Q: How can a nanobody grip a largely β-strand surface where aromatic and aliphatic side chains lie among acidic ones? The target is a DUF1934 domain-containing protein from Cetobacterium.

Target: MIKLKIDSIDKFGERTIEEVEAIKIEEHNSIIYRYSNEYGKTMMRISEKLIEIIRTGEIESSQIIIEGETTDFIYKTPYIHATFQLYTKKVEYKEKELTIYYSIYDNNVEINKLKIRVRELSNEIIN

Starting nanobody: EVQLVESGGGVVQPGGSLRLSCVASRIIVSFSKMAWYRQTPGNQRDWLATITTAGTLEYADSVKGRFTVSRDNAKNTVYLQMNSLRPEDTALYYCRDKFIGYWGQGTLVTVSS

Predicted structure:
Amino acid sequence: MIKLKIDSIDKFGERTIEEVEAIKIEEHNSIIYRYSNEYGKTMMRISEKLIEIIRTGEIESSQIIIEGETTDFIYKTPYIHATFQLYTKKVEYKEKELTIYYSIYDNNVEINKLKIRVRELSNEIIN
Amino acid sequence: EVQLVESGGGVVQPGGSLRLSCVASRIIVSFSKMAWYRQTPGNQRDWLATITTAGTLEYADSVKGRFTVSRDNAKNTVYLQMNSLRPEDTALYYCRDKFIGYWGQGTLVTVSS
């Protein structure tokens, strides 16, 4: 297992930093991180042209992230099923740091705008 | 267009109390970490209180002992009970969902004699 740091900042300057222990799976075309937090289990797949973030738990959610594209963000619970739209302005992956700039829309209204950085911390945890 | 609606703000004298409400319509508050913030002109939004999905409560030092966050899952609502209010608590108060990242429009609290 490795430590993964997820650092996000919204348009009002609100910053959230989360550190999680993740299982890293390397494929020839992608990197997969699997981790858990208070929202449940998350799988993040990072490919050259596509990032997928799938969460299972009390919230079932999926985000498809493609640079320059508008895609679906599905939010599903036993009580509410909503689909938001994601517009991804930019995706950079270099030196083991992923940076994503995207906006979330509900009925064509921007409800969130984020810069998200994901990186591995240098300390390795072997389990 | 507003998916988190704050209410309960108003004008109150020092030492008074107010209860703020935040009603959600597009997310389930018990499945999200929910937080309260406040903002004065020219400043960033200051974090005040958090309630986690498990119901764990956290408070900023400036409000600990005076403010209490809670939620009512049947009403899909988060509350901020504010006691012993001071003039420096005058601000626009925001509710935030930490999963999708909604911000409410804010409710104004004015504490003046």
């Amino acid at each position: 297992m490795i430590k993964l740091k997820i650092d996000s900042i919204d348009k009002f300057g609100e910053r959230t930093i989360e550190e999680v222990e993740a299982i890293k799976i390397e494929e020839h075309n992608s990197i997969i991180y699997r981790y858990s937090n208070e929202y449940g289990k998350t799988m993040m797949r990072i490919s050259e042209k596509l990032i997928e973030i799938i969460r299972t738990g009390e919230i079932e959610s999926s985000q498809i992230i493609i640079e320059g594209e508008t895609t679906d963000f599905i939010y599903k619970t036993p009580y509410i099923h909503a689909t938001f739209q994601l517009y991804t302005k930019k995706v950079e992956y270099k030196e083991k740091e992923l940076t994503i700039y995207y906006s979330i829309y509900d009925n064509n209204v921007e409800i969130n705008k984020l810069k998200i950085r994901v990186r591995e911390l240098s300390n390795e945890i072997i389990n | 267009e507003v998916q988190l609606v704050e209410s309960g703000g108003g004008v109150v004298q020092p030492g008074g109390s107010l209860r703020l409400s935040c009603v959600a319509s597009r997310i389930i508050v018990s499945f999200s970490k929910m937080a309260w913030y406040r903002q004065t002109p020219g400043n960033q939004r200051d974090w005040l209180a958090t309630i986690t999905t498990a119901g764990t409560l956290e408070y900023a030092d400036s409000v600990k002992g005076r403010f209490t966050v809670s939620r009512d899952n049947a009403k899909n609502t988060v509350y901020l009970q504010m006691n012993s209010l001071r003039p420096e608590d005058t601000a626009l108060y925001y509710c935030r969902d930490k999963f999708i990242g909604y911000w409410g429009q804010g409710t104004l609290v004015t504490v003046s004699s």

A: It needs to cover the greasy patches while giving polar partners to the charges around them. All structures and binding effects here come from computer models, not measurements. Residues are numbered sequentially along each chain, without an antibody scheme.

Q: What does I27V+F99Y do? The binder's Ile27, in CDR1, rests on target Tyr75, and Phe99, in CDR3, lies against target Tyr39, Arg55, Ile59, Ser61 and Tyr75.

A: It is predicted to bind worse. Tyr99 hydrogen-bonds to target Ser61 but loses Arg55, while Val27 only grazes Tyr75. Thinner packing may outweigh the new bond.

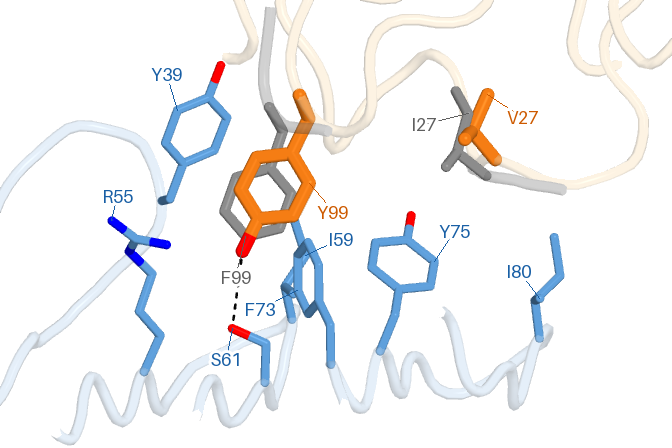
I27V+F99Y near target Ser61 and Tyr75, with old side chains gray, new ones orange and target residues blue. The close-ups each come from a single predicted structure, whose polar contacts are dashed; the description keeps to bonds found in a majority of the models.

Q: And S32Y+K98R? Ser32 in CDR1 skims target Tyr39, and Lys98 in CDR3 forms a salt bridge with target Glu14.

A: This comes out far behind in the prediction, with no reliable binding arrangement. Arginine keeps the charge, so bulk or shape at either position may be responsible.

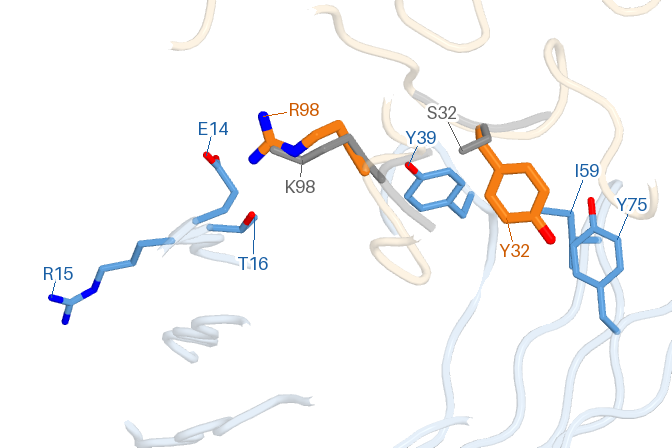
S32Y+K98R overlaid on the earlier pose, near target Glu14 and Tyr39.

Q: What about G101F+Y102F, in CDR3? Gly101 hardly reaches target Ile111 and Asn112; Tyr102 contacts target Phe84 and Ile111 and hydrogen-bonds to Asp106.

A: The pair is predicted to be neutral. Phe101 covers target Leu114 and makes a backbone hydrogen bond to Asn112, while Phe102 keeps only Ile111. Gains and losses plausibly cancel.

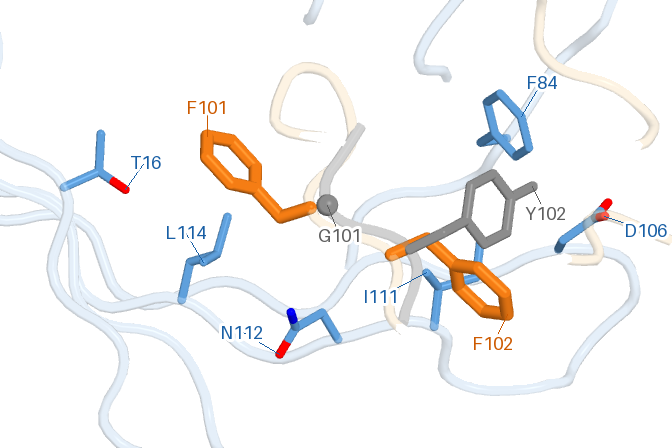
G101F+Y102F beside target Ile111, Asn112 and Leu114.

Q: R26F+Y102L changes both Tyr102 and CDR1's Arg26, which forms a salt bridge with target Asp106. What happens?

A: It is predicted to bind much worse, and its placement is uncertain. Neither new side chain can hydrogen-bond to that acid, a possible cause.

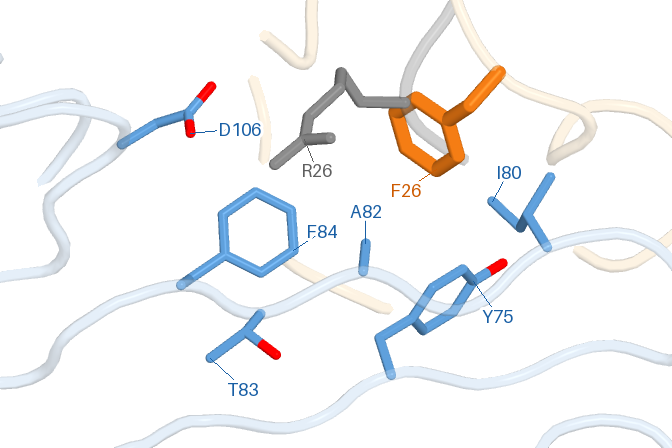
R26F near target Phe84 and Asp106.

Q: How does I100A+Y102M fare? Ile100, close to Tyr102 in CDR3, nestles among target Phe73, Tyr75 and Phe84, with a backbone hydrogen bond to Asn112.

A: It is predicted to be strongly deleterious. The nanobody sits differently, and neither new residue holds a stable contact. Alanine is probably too small for that aromatic cluster.

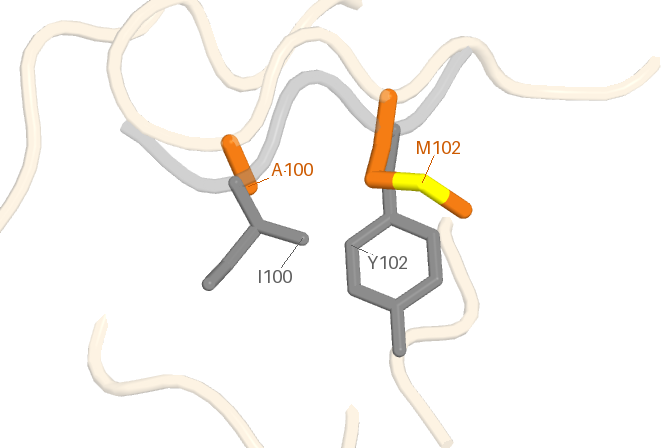
I100A+Y102M with the two binders overlaid and no target residue near enough to draw.

Q: And T53R+F99V? Besides Phe99 with its broad contacts, this alters CDR2's Thr53, which hydrogen-bonds to target Glu38 and touches Tyr39.

A: The prediction puts it far behind, without a trustworthy pose. Arginine might suit an acid, but it may not fit here, and valine offers much less surface than phenylalanine.

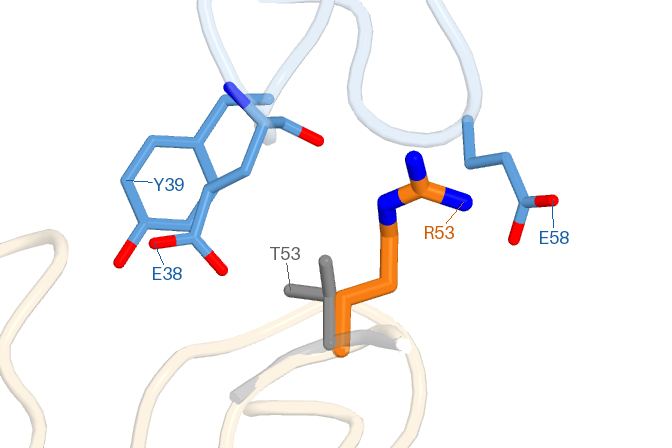
T53R overlaid on the earlier pose, near target Glu38, Tyr39 and Glu58.

Q: R26Q+G101R replaces the binder's salt-bridge partner for target Asp106 and the glycine near target Asn112. How does it compare?

A: It is predicted to bind far worse, with no dependable arrangement. Losing the ion pair could explain this, as could the long new arginine.

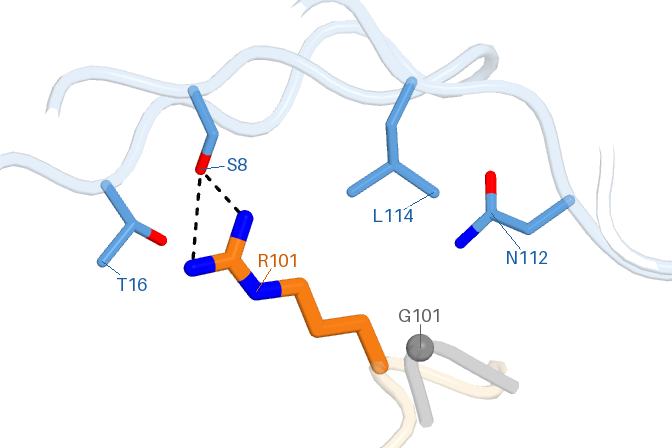
G101R near target Asn112 and Leu114.

Q: What of G101Y+Y102W, enlarging both the lightly engaged glycine and the tyrosine bonded to target Asp106?

A: Predicted binding is about unchanged. Tyr101 reaches target Asn112 and Leu114, and Trp102 lies against Asp106 and Ile111, but the binder's Lys98 loses its salt bridge. There seems to be room for rings here, with no net reward.

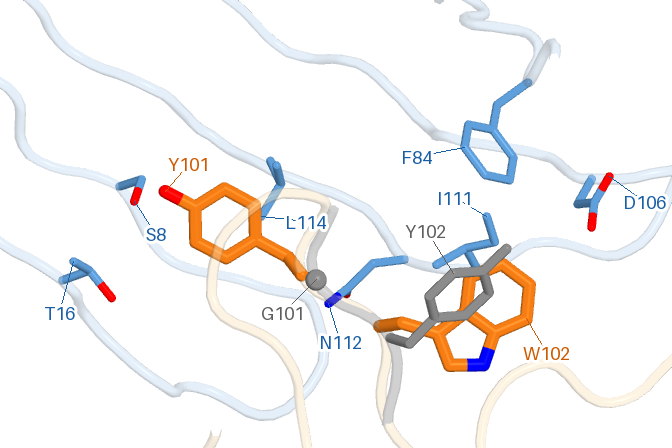
G101Y+Y102W beside target Asp106, Ile111 and Leu114.

Q: And I28A+Y102L? This pairs that same tyrosine with CDR1's Ile28, which touches target Thr77, Tyr79 and Ile80 and hydrogen-bonds through the backbone to Tyr75.

A: It is predicted to bind better and becomes the best design so far, so both mutations carry forward. Ala28 keeps the backbone bond, Leu102 keeps target Ile111, and framework Val2 now meets target Phe84 and Asp106. Smaller side chains may let the binder settle closer, though neither mutation can be credited alone.

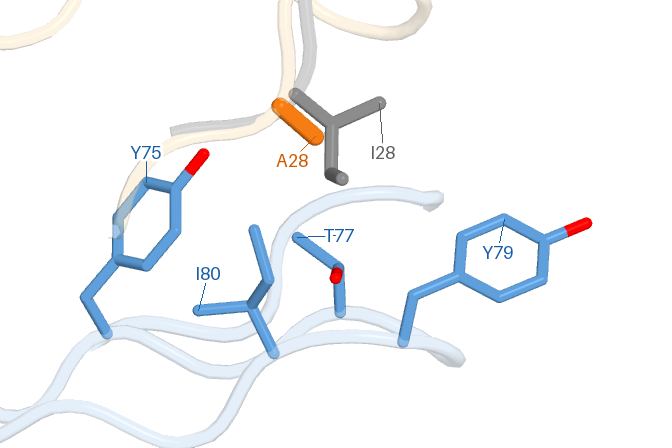
I28A near target Tyr75, Thr77, Tyr79 and Ile80.

Q: On that background, what does R26N+I100V do? Arg26 still pairs with target Asp106, and Ile100 contacts target Phe73 and Phe84.

A: It comes out behind in the prediction. Asn26 loses the salt bridge, and Val100 makes a backbone bond to target Asn112 but gives up both rings. Both side chains may be too short.

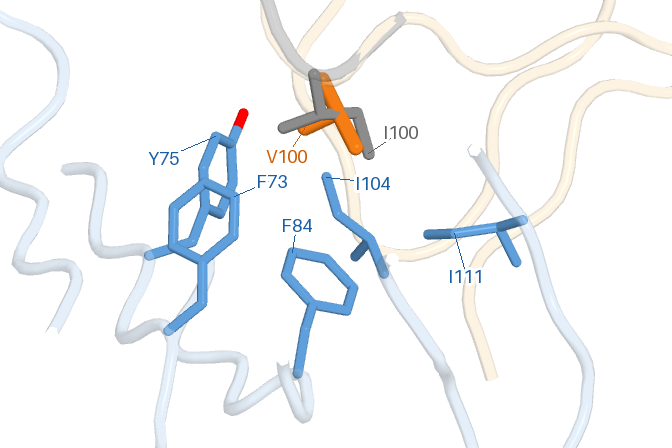
I100V near target Phe73, Tyr75 and Phe84.

Q: And S32G+I100Q? Ser32 brushes target Tyr39, Ile59 and Tyr75, while Ile100 sits against the two phenylalanines.

A: This is predicted to be highly deleterious, and the pose is unresolved. A polar amide probably suits those rings poorly, and glycine may loosen CDR1.

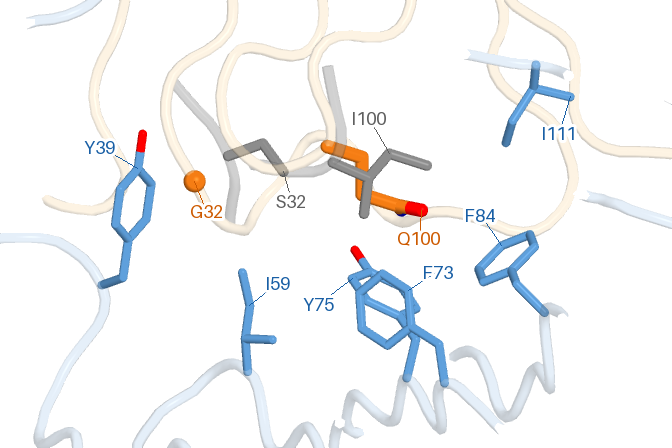
S32G+I100Q near target Tyr39, Phe73 and Phe84.

Q: What about S32D+G101D, replacing that lightly touching serine and the glycine whose backbone now bonds to target Asn112?

A: It comes out level in the prediction and is not kept. Asp32 hydrogen-bonds to target Tyr75 and Asp101 adds contact with Leu114, but the binder's Arg96 loses its salt bridge to target Asp10, perhaps offsetting the gains.

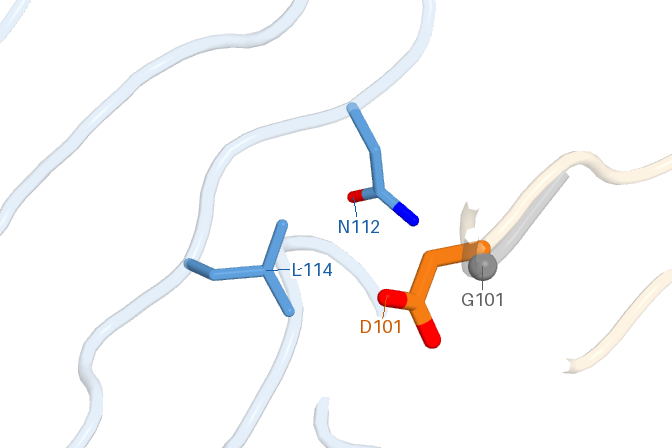
G101D beside target Asn112 and Leu114.

Q: How does F99V+I100M fare, changing the two binder residues that span target Tyr39, Ile59, Phe73 and Phe84?

A: It is predicted to bind much worse, with no convincing placement. Both replacements are hydrophobic, which suggests that shape matters as well as greasiness.

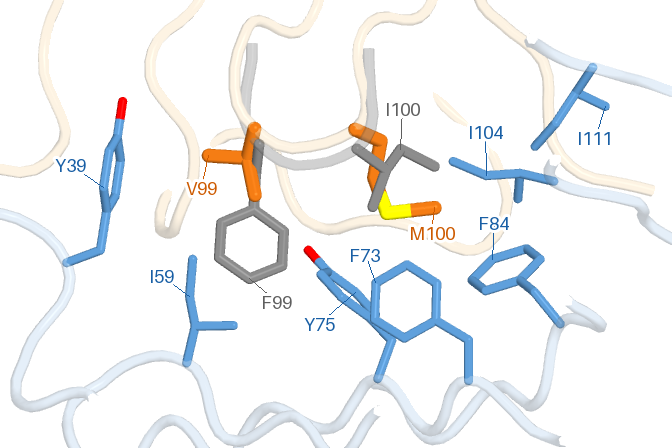
F99V+I100M near target Tyr39, Ile59, Phe73 and Phe84.

Q: And F31I+F99L? CDR1's Phe31 covers target Glu58, Ile59, Thr77, Pro78 and Tyr79, and Phe99 also meets Ile59.

A: The variant falls far behind in the prediction. Ile31 loses target Pro78 and Tyr79, Leu99 loses Arg55 and Ser61, and the binder's Ala28 loses its backbone bond. Flat rings apparently reach surface that branched chains miss.

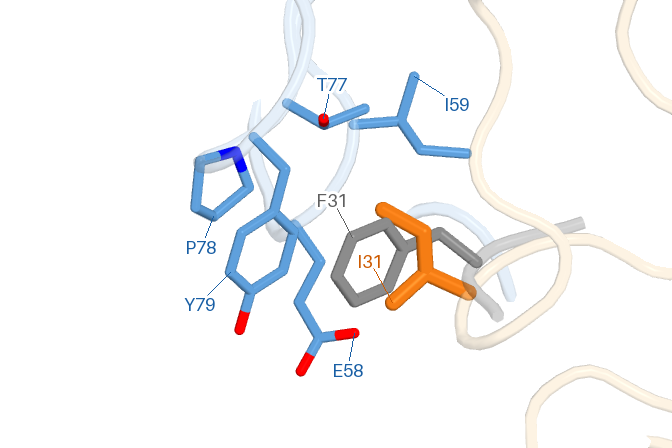
F31I near target Ile59, Pro78 and Tyr79.

Q: K33R+F99E changes Phe99 along with CDR1's Lys33, which forms a salt bridge with target Glu38 and a backbone bond to Tyr39. What follows?

A: It is predicted to be severely deleterious. Arg33 bonds to target Tyr39 but leaves Glu38, as do the binder's Thr53 hydrogen bonds. Glu99 retains only target Ile59, and its charge is probably unwelcome on this largely hydrophobic patch.

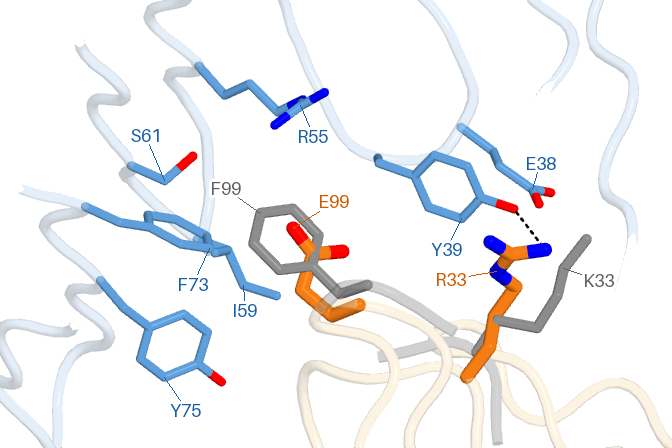
K33R+F99E near target Glu38, Tyr39 and Ile59.

Q: And F99Y+G101P, changing the ring beside target Ser61 and the glycine bonded to target Asn112?

A: It is predicted to be beneficial, and both mutations are kept. Tyr99 hydrogen-bonds to target Ser61 while holding Tyr39, Ile59 and Tyr75. Pro101 retains the backbone bond, adds target Leu114 and may stiffen CDR3. Since F99Y also appeared in a variant that came out behind, its value is uncertain or depends on context.

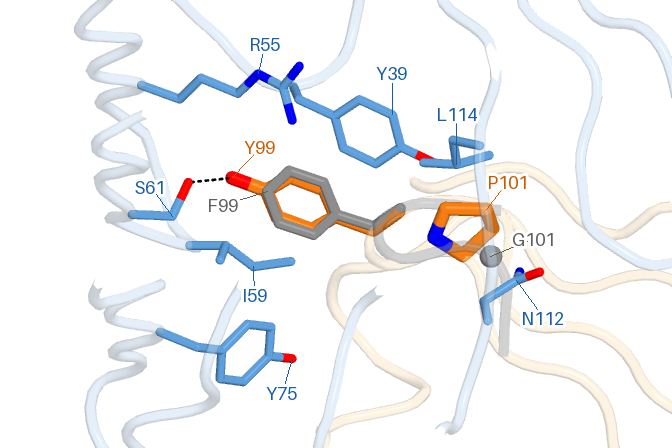
F99Y+G101P near target Ser61, Tyr75, Asn112 and Leu114.

Q: Which design is best overall?

A: The one carrying I28A+F99Y+G101P+Y102L, which has a confidently modelled interface and is predicted to bind far better than the start.

Final nanobody: EVQLVESGGGVVQPGGSLRLSCVASRIAVSFSKMAWYRQTPGNQRDWLATITTAGTLEYADSVKGRFTVSRDNAKNTVYLQMNSLRPEDTALYYCRDKYIPLWGQGTLVTVSS

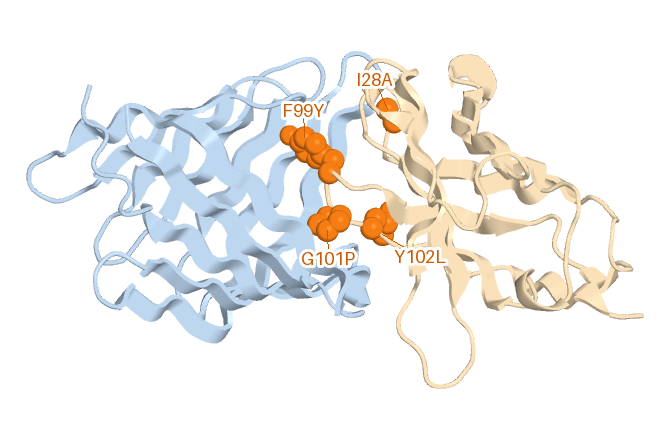
The whole final complex, with the target pale blue, the binder pale orange and mutated side chains as orange spheres.

Q: What does this target want from a binder?

A: The predictions favor a hydrophobic center: aromatic rings at binder positions 31 and 99 around target Ile59, and isoleucine at 100 against target Phe73, Tyr75 and Phe84. Around it, the binder's Arg26 pairs with target Asp106, Lys33 and Thr53 with Glu38, and Arg96 with Asp10, while framework Tyr37 and Trp103 meet target Glu14.

Positions 28, 101 and 102 are more adaptable, with alanine, proline and leucine in the favored combination. Because mutations came in pairs, individual effects remain inferences, but the predictions argue against removing Arg26, replacing the rings at 31 and 99 with nonaromatic side chains, or making position 100 smaller or polar.